The target is a glutathione S-transferase domain-containing protein from Henriciella, and this is the sequence we work with: MSDTRSKTMTKTDNTPIRAVLKLDCPFSLKFRIFVTEAGIADQFVFDVFEEGTRAYDEAKATLEKCAPEATFPAVETSPGTYMADSDTLIDHYAKAFSVDRKALPLLAYYEAGVFKAMTQMFQENREMKQKLEAA
The binder is a nanobody, and it starts as: QVQLQESGGGLVQAGGSLRLSCAASGTLFSDSENGWYRQAPGKEREFVATIIDEDTINYADSVKGRFTISRDNAKNTVYLQMNSLKPEDTAVYYCAVTPGSDDDDEYWGQGTQVTVSS

Backbone model:
Amino acid sequence: MSDTRSKTMTKTDNTPIRAVLKLDCPFSLKFRIFVTEAGIADQFVFDVFEEGTRAYDEAKATLEKCAPEATFPAVETSPGTYMADSDTLIDHYAKAFSVDRKALPLLAYYEAGVFKAMTQMFQENREMKQKLEAA
Amino acid sequence: QVQLQESGGGLVQAGGSLRLSCAASGTLFSDSENGWYRQAPGKEREFVATIIDEDTINYADSVKGRFTISRDNAKNTVYLQMNSLKPEDTAVYYCAVTPGSDDDDEYWGQGTQVTVSS
Repeated sequence: MSDTRSKTMTKTDNTPIRAVLKLDCPFSLKFRIFVTEAGIADQFVFDVFEEGTRAYDEAKATLEKCAPEATFPAVETSPGTYMADSDTLIDHYAKAFSVDRKALPLLAYYEAGVFKAMTQMFQENREMKQKLEAA
Repeated sequence: QVQLQESGGGLVQAGGSLRLSCAASGTLFSDSENGWYRQAPGKEREFVATIIDEDTINYADSVKGRFTISRDNAKNTVYLQMNSLKPEDTAVYYCAVTPGSDDDDEYWGQGTQVTVSS
């Protein structure tokens, strides 16, 4: 399979960009959908971690040291230095690769659908947890 | 490390309005749940409002229709617009941020006093 995508952002070296993702995380999936639909996924290496494994615990500990807001997804922007937050990452790489984020129909569908449903469930779970702690 | 500072509290007459602000010293992430909580003297801390994005907002029943939470990511700031204030809204108001998905890491501000007099 040949890569026919236009190479509009190739002034840097060809070292893949390392993205650190959590397997069942809607924010990690949002980032992965973006890079894939934008046609830039081949610029990345994806390290995907599953909660409950030793590899996940080690990855999270690394993010806690190297990115004070230790969240997934994250990208290693230089050795030992990470950028986090799915929208921060999407906006950064959209600018870097001249991608119009608003022109990505699959990302928009995910954001309006399953992503929104899952984040609403997170809010509801936190509200219930707060009520239980207050009781 | 995220540090949060609330402002905008004070003394106000019943029926009045206040706008609380919560400034973050780090990046205020769209992947984070941001919230306002309050604690009256001698009472347990209670939930007021949370926001993940403009379409994913939750309010305590006691404040629905009177309070509005919002977020300005460019200014790293979360707001709570409080209208039609009642004496029962008197409390210390705390800003909170829970970064990432279901992580238990929470960051809290030091609180700002809101006092509503009749």

Residues are numbered straight along each chain as shown, so the nanobody numbers don't follow an antibody scheme. All the structures here are computed models, and the changes in binding are a model's predictions too; nobody has observed them in an experiment.

Look at the site first. The starting nanobody sits on a mixed surface. The target offers greasy side chains, Phe27 and Phe122, with charged ones around them: Asp85 at one edge, Lys60 and Glu64 at another, and Arg126 further along. From the first binding loop, CDR1, the binder's Asp31 reaches Asp85 and Ser86, while its Glu33 pairs with Arg126. From CDR2, Ile52 packs on Thr119. From CDR3, Ser101 packs on Phe122 and Asp103 pairs with Lys60. This is our first template, and each design is compared with the best one so far.

We begin in CDR1 with Leu28 to Gly. Predicted binding is about the same, so the template stays. Leu28 has no steady contact with the target, and Gly28 only grazes Glu69 and Asp85. Taking away a side chain that does little probably costs little. Elsewhere, the binder's Asp55 gains a salt bridge with Lys116.

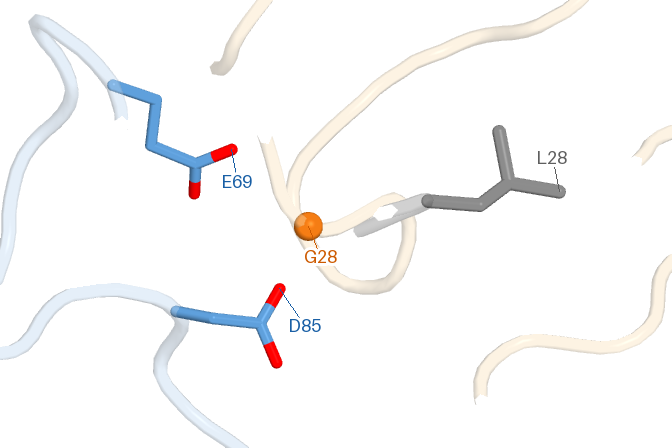
Leu28 to Gly in the binder, old side chain gray and new one orange, with the target's Glu69 and Asp85 in blue. Throughout, dashed lines are the polar contacts of just the one model drawn; the text goes by what most predictions agree on, which may be fewer bonds.

The second design carries two mutations, Asp31 to Asn and Thr50 to Pro. It is predicted to bind worse, and we set it aside. In the template, Asp31 packs on the target's Phe27 and hydrogen-bonds to Ser86, despite sitting close to the like charge of Asp85. Asn is about the same size but uncharged, and may hold Ser86 less well. The model doesn't place this variant reliably, and Pro50 may share the blame.

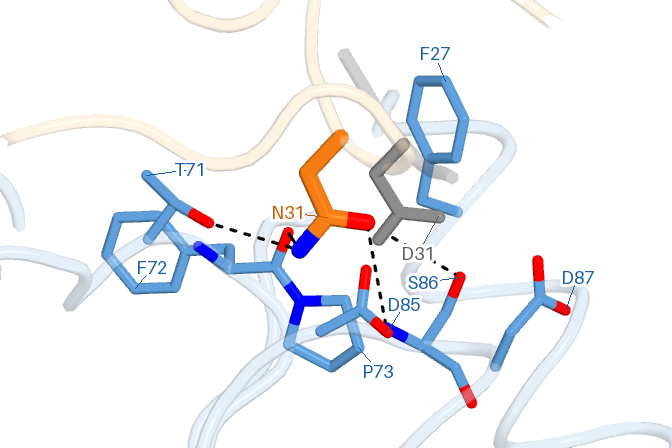
Asp31 to Asn, beside the target's Phe27, Asp85 and Ser86.

Now CDR3, with Ser101 to Phe. The modelled interaction gets stronger, and Phe101 enters the template. Ser101 packed on Phe122 and made a backbone hydrogen bond to Arg126. Phe101 gives up that bond but packs on Pro26, Phe27, Thr119 and Phe122. A large aromatic ring likely suits this greasy patch better than a small polar side chain.

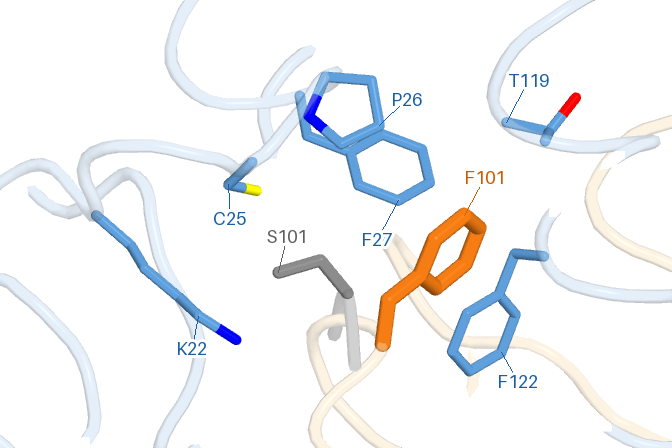
Ser101 to Phe, among the target's Pro26, Phe27, Thr119 and Phe122.

The next design pairs Ile52 to Glu with Asp102 to Arg. Computed binding goes down sharply, so neither is kept. Ile52 packs on the target's Phe27, Thr119 and Gln123, and Asp102 forms a salt bridge with Lys60. Glu puts a charge where a greasy side chain was, and Arg brings a positive charge towards a lysine. Either could hurt; the pair can't say which.

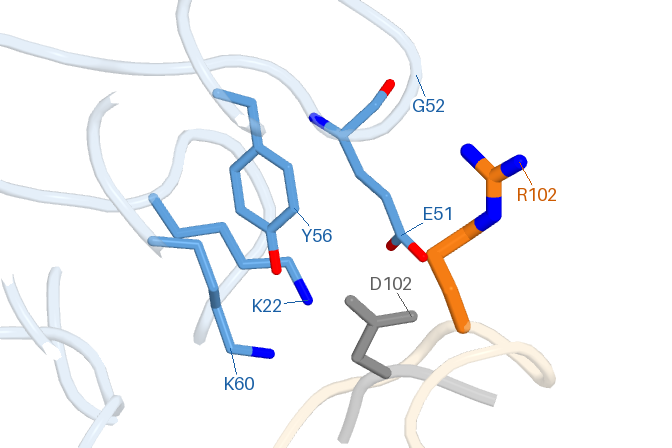
Asp102 to Arg, the variant laid onto the earlier design's pose, near the target's Glu51, Tyr56 and Lys60.

Back to position 31: Asp31 to Gly, together with Ile51 to Leu. Predicted affinity drops a long way, and the template is unchanged. Gly has no side chain with which to reach Ser86 or pack on Phe27, which probably matters. Ile51 only grazes Gln123, so it looks the less likely culprit, though it isn't tested alone.

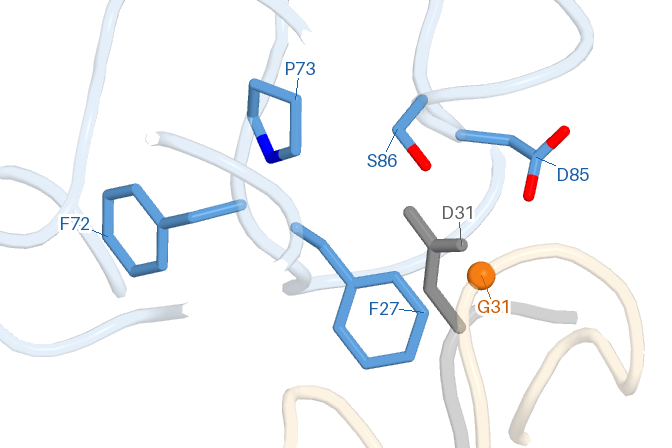
Asp31 to Gly, beside the target's Phe27, Asp85 and Ser86.

Here we have Asp55 to Leu with Pro99 to Arg. The modelled interaction is about as strong as before, and we don't carry the pair forward. Leu55 grazes Lys116 just as Asp55 did. Arg99 goes from a light touch on Thr71 to packing on Glu69 and hydrogen-bonding to its backbone. That looks like a gain on paper, yet the prediction hardly moves, and the contacts don't tell us why.

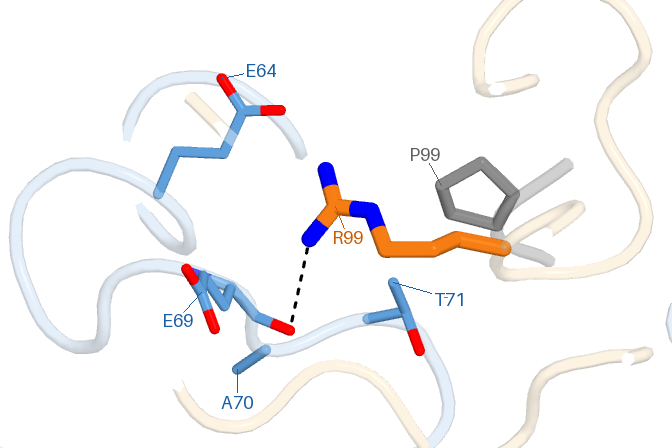
Pro99 to Arg, near the target's Glu69 and Thr71.

A small one: Thr50 to Ser. It is predicted to bind about equally well, and Thr50 stays. Thr50 hydrogen-bonds to the target's Gln123, and Ser50 does the same while also packing on it. The two side chains share a hydroxyl group, which is probably why they are interchangeable here.

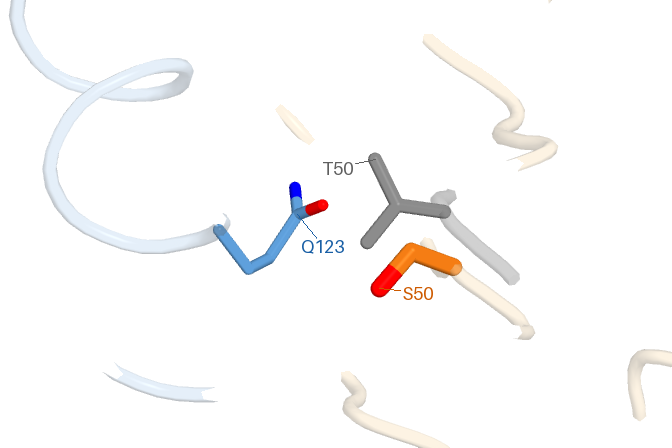
Thr50 to Ser, facing the target's Gln123.

Two mutations again, Asp31 to Leu and Phe101 to Met. Predicted binding is far weaker, and both are dropped. Leu31 can't make the hydrogen bonds that Asp31 makes to Ser86, and Met101 replaces the ring that packs on Phe27 and Phe122. There is no trustworthy pose for the variant, so how the loss divides between them stays open.

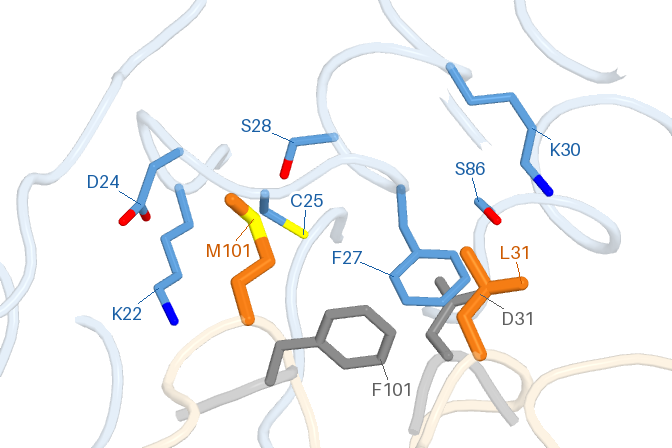
Asp31 to Leu and Phe101 to Met, the variant laid onto the earlier design's pose, near the target's Phe27, Cys25 and Ser86.

In CDR2, Ile52 to Ser comes with Asp55 to Gly. Computed binding falls steeply, and the template holds. Ile52 packs on the target's Phe27, Thr119 and Gln123, and Ser is both smaller and more polar, so it probably fills that space poorly. Asp55 only grazes Lys116 in this template. That points towards position 52 without proving it.

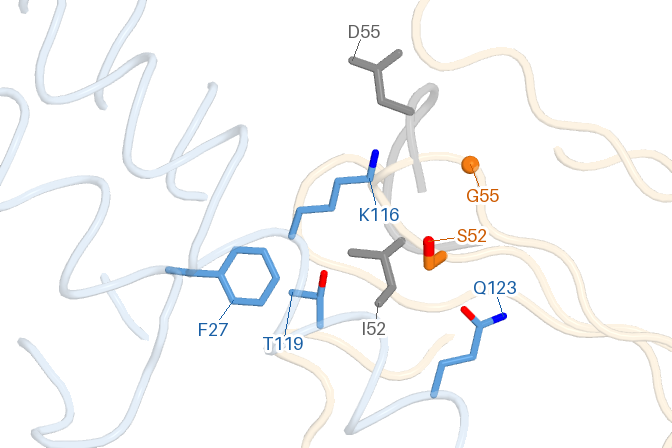
Ile52 to Ser and Asp55 to Gly, near the target's Phe27, Lys116, Thr119 and Gln123.

Next, Glu106 to Trp. Predicted affinity barely changes, and Glu106 remains. Glu106 packs on the target's Arg126 and forms a salt bridge with it. Trp106 loses the salt bridge but still packs on Arg126. Its broad aromatic surface may make up for the missing charge.

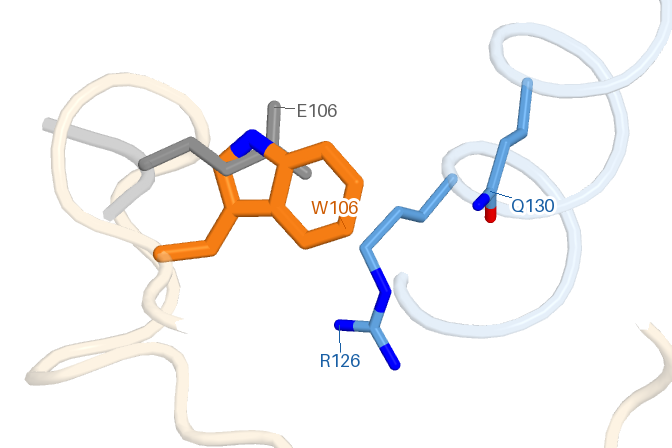
Glu106 to Trp, against the target's Arg126 and Gln130.

Leu28 to Gly returns, now alongside Asp105 to Arg. This design is predicted to bind better, and both mutations join the template. Asp105 had a salt bridge with Lys60. Arg105 sits near that like charge, but pairs with Glu64 and hydrogen-bonds to the backbone of Pro68 and Ala70. The opposite charge of Glu64 probably favors Arg. Gly28 alone changed little in the first template, so Arg105 is the likelier source of the gain, though this isn't a clean test.

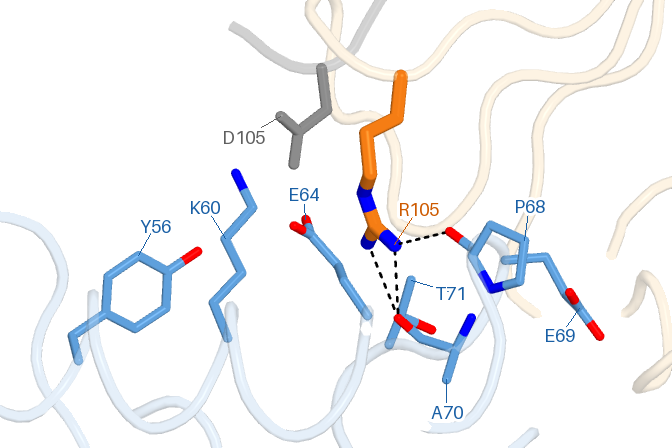
Asp105 to Arg, among the target's Lys60, Glu64, Pro68 and Ala70.

Three mutations arrive together: Ser30 to Thr, Asp55 to Lys and Gly100 to Tyr. The modelled interaction gets much weaker, and none is kept. Ser30 hydrogen-bonds to Asp85 and to the backbone of Asp87. Asp55 now forms a salt bridge with Lys116, and Lys55 would set two positive charges against each other. That is a plausible cost, but with three changes and no reliable pose, we can't assign it.

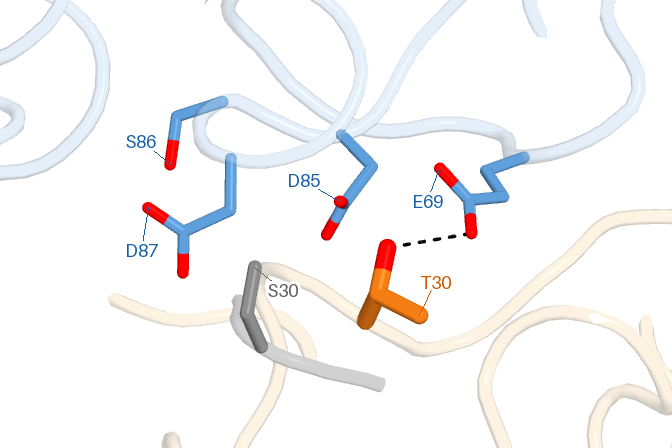
Ser30 to Thr, near the target's Asp85, Ser86 and Asp87.

Another trio, all in CDR3: Thr98 to Val, Gly100 to Ala and Asp102 to Gln. Predicted binding is stronger, and all three enter the template. Val98 packs on Arg126, and Ala100 on Phe27 and Phe122. Asp102 loses its salt bridge with Lys60, but Gln102 packs on Thr71 and hydrogen-bonds to the backbone of Phe72. The added packing may outweigh the lost charge pair; how much each mutation gives is unknown.

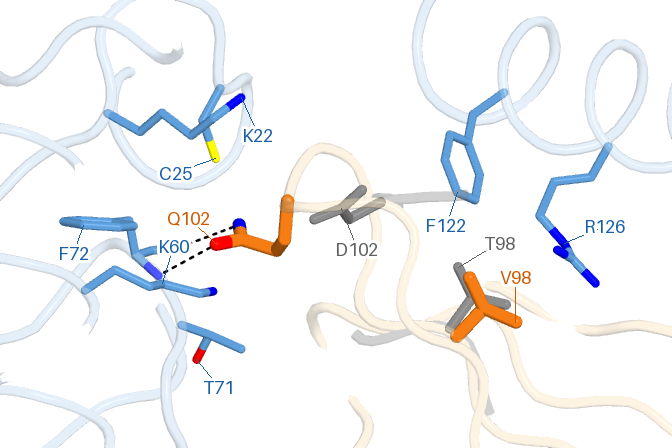
Asp102 to Gln and Thr98 to Val, the old binder laid onto the new pose, near the target's Lys60, Thr71, Phe72 and Arg126.

Thr27 to Ala now comes with Phe101 to Met. Computed binding goes down, and we return to the template. Position 27 grazes Pro68 and Glu69 either way. Met101 still packs on Pro26 and Phe122, but its contacts with Cys25, Phe27, Met118 and Thr119 are gone, as is the backbone hydrogen bond to Lys22. The narrower Met probably covers this patch less well than the ring.

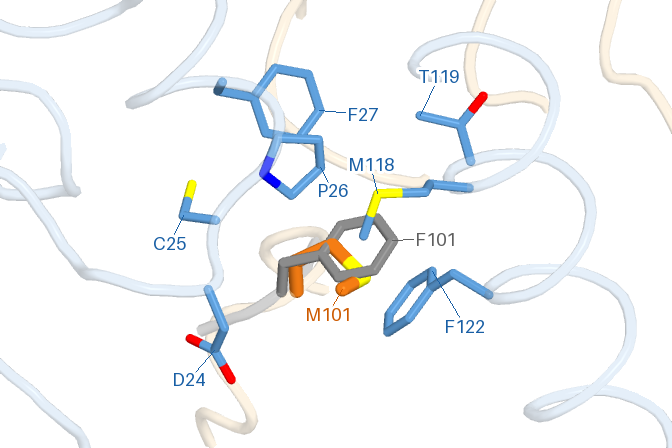
Phe101 to Met, among the target's Cys25, Pro26, Phe27, Met118 and Phe122.

Now Phe29 to Leu and Ile57 to Met. Predicted affinity increases, and both are carried forward. The contacts don't explain it: position 29 still grazes Asp85, position 57 still grazes Gln123, and two contacts elsewhere are even lost.

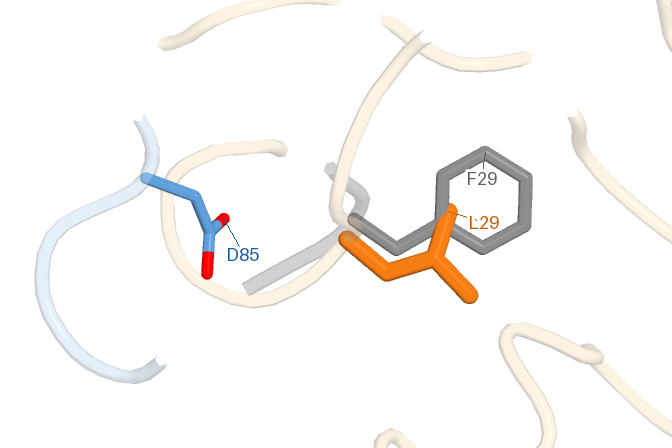
Phe29 to Leu, near the target's Asp85.

Position 57 again, Met57 to Thr on its own. Predicted binding doesn't really move, so Met57 stays for now. Both side chains only graze the target's Gln123, so there is probably little to win or lose here.

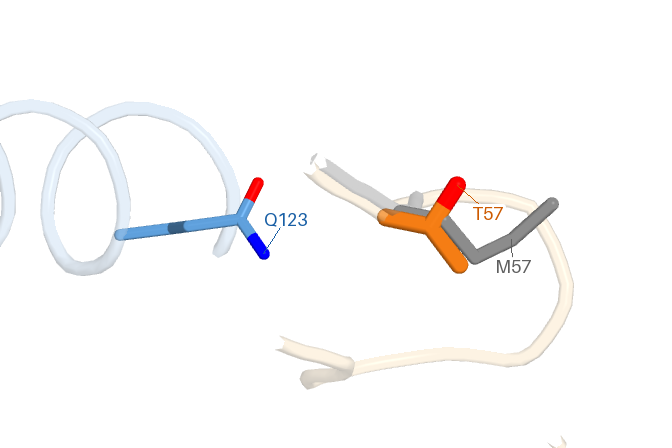
Met57 to Thr as a single mutation, near the target's Gln123.

The same Met57 to Thr is then joined by Asn34 to Leu. This design is predicted to bind better, and both go into the template. Met57 to Thr alone did almost nothing from this same template, so the gain seems to depend on Leu34. Yet neither Asn34 nor Leu34 steadily touches the target. The binder's Glu33 regains its packing on Phe122, but the contacts give no firm reason.

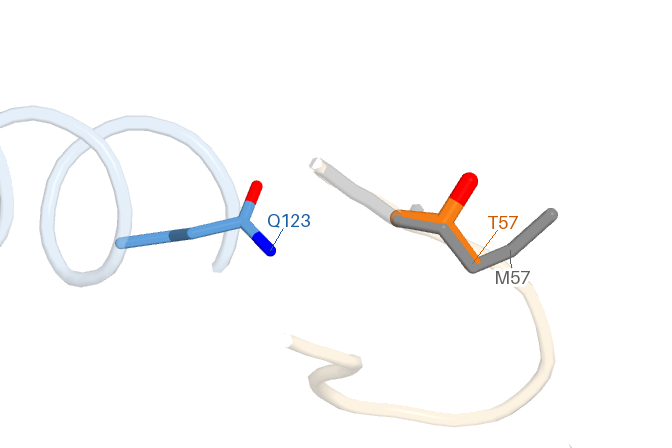
Met57 to Thr, combined here with Asn34 to Leu, near the target's Gln123.

And Phe101 to Thr, alone. It is predicted to bind far worse, and Phe101 stays. Thr101 keeps the backbone hydrogen bond to Lys22 and packs on Cys25 and Phe27, but loses Pro26, Met118 and Phe122. A small side chain probably leaves much of the greasy patch uncovered. The binder's Asp53 also loses its salt bridge with Lys116.

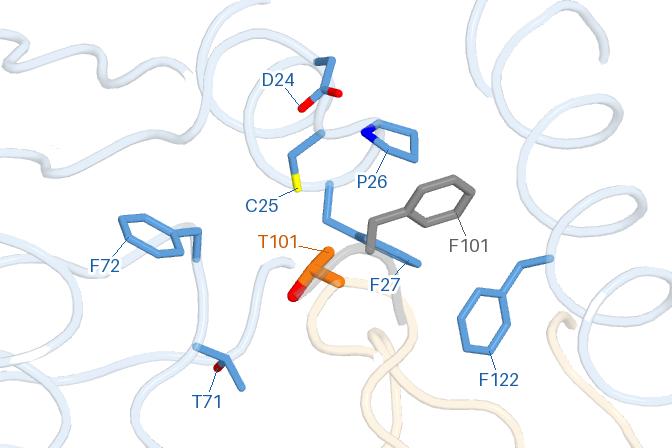
Phe101 to Thr, among the target's Cys25, Pro26, Phe27 and Phe122.

So the best design is the one that brought in Leu34 and Thr57, and its predicted binding is far stronger than the starting nanobody's: QVQLQESGGGLVQAGGSLRLSCAASGTGLSDSELGWYRQAPGKEREFVATIIDEDTTNYADSVKGRFTISRDNAKNTVYLQMNSLKPEDTAVYYCAVVPAFQDDREYWGQGTQVTVSS

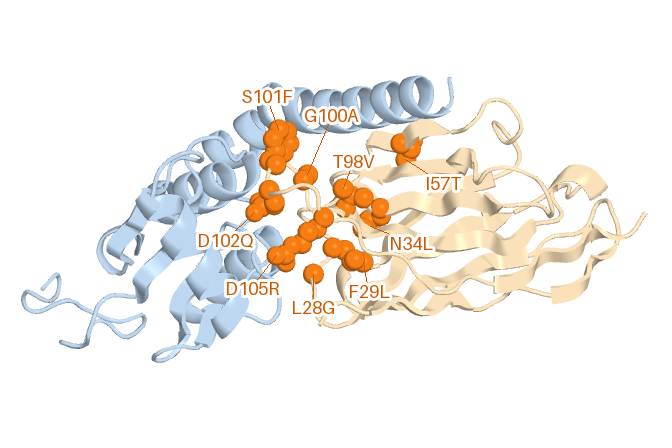
The whole complex, target in pale blue and binder in pale orange, with side chains that differ from the start as orange spheres.

What does this target want from a binder, as far as the predictions go? At the center they favor a large aromatic side chain at position 101, against Pro26, Met118 and Phe122. Phe beats Ser and Thr in single swaps, and both designs with Met did worse, though each had a partner mutation. Beside it, position 52 seems to want a greasy side chain; Glu and Ser both came with losses, again in company.

At the edge near Ser86, keep Asp31. Asn, Gly and Leu all went with weaker predicted binding, never as single mutations. Near Glu64, the predictions favor a positive charge, Arg105. For Arg126, position 106 accepts either Glu or Trp. At position 102, Gln came with a gain and Arg with a loss, both in combinations. Facing Gln123, a small hydroxyl side chain at position 50 serves well, Thr or Ser alike.

Avoid trimming Phe101, and be wary of putting a charge at position 52 or a lysine at 55, facing Lys116. And stay humble about Leu34: the model favors it, but the contacts don't say why.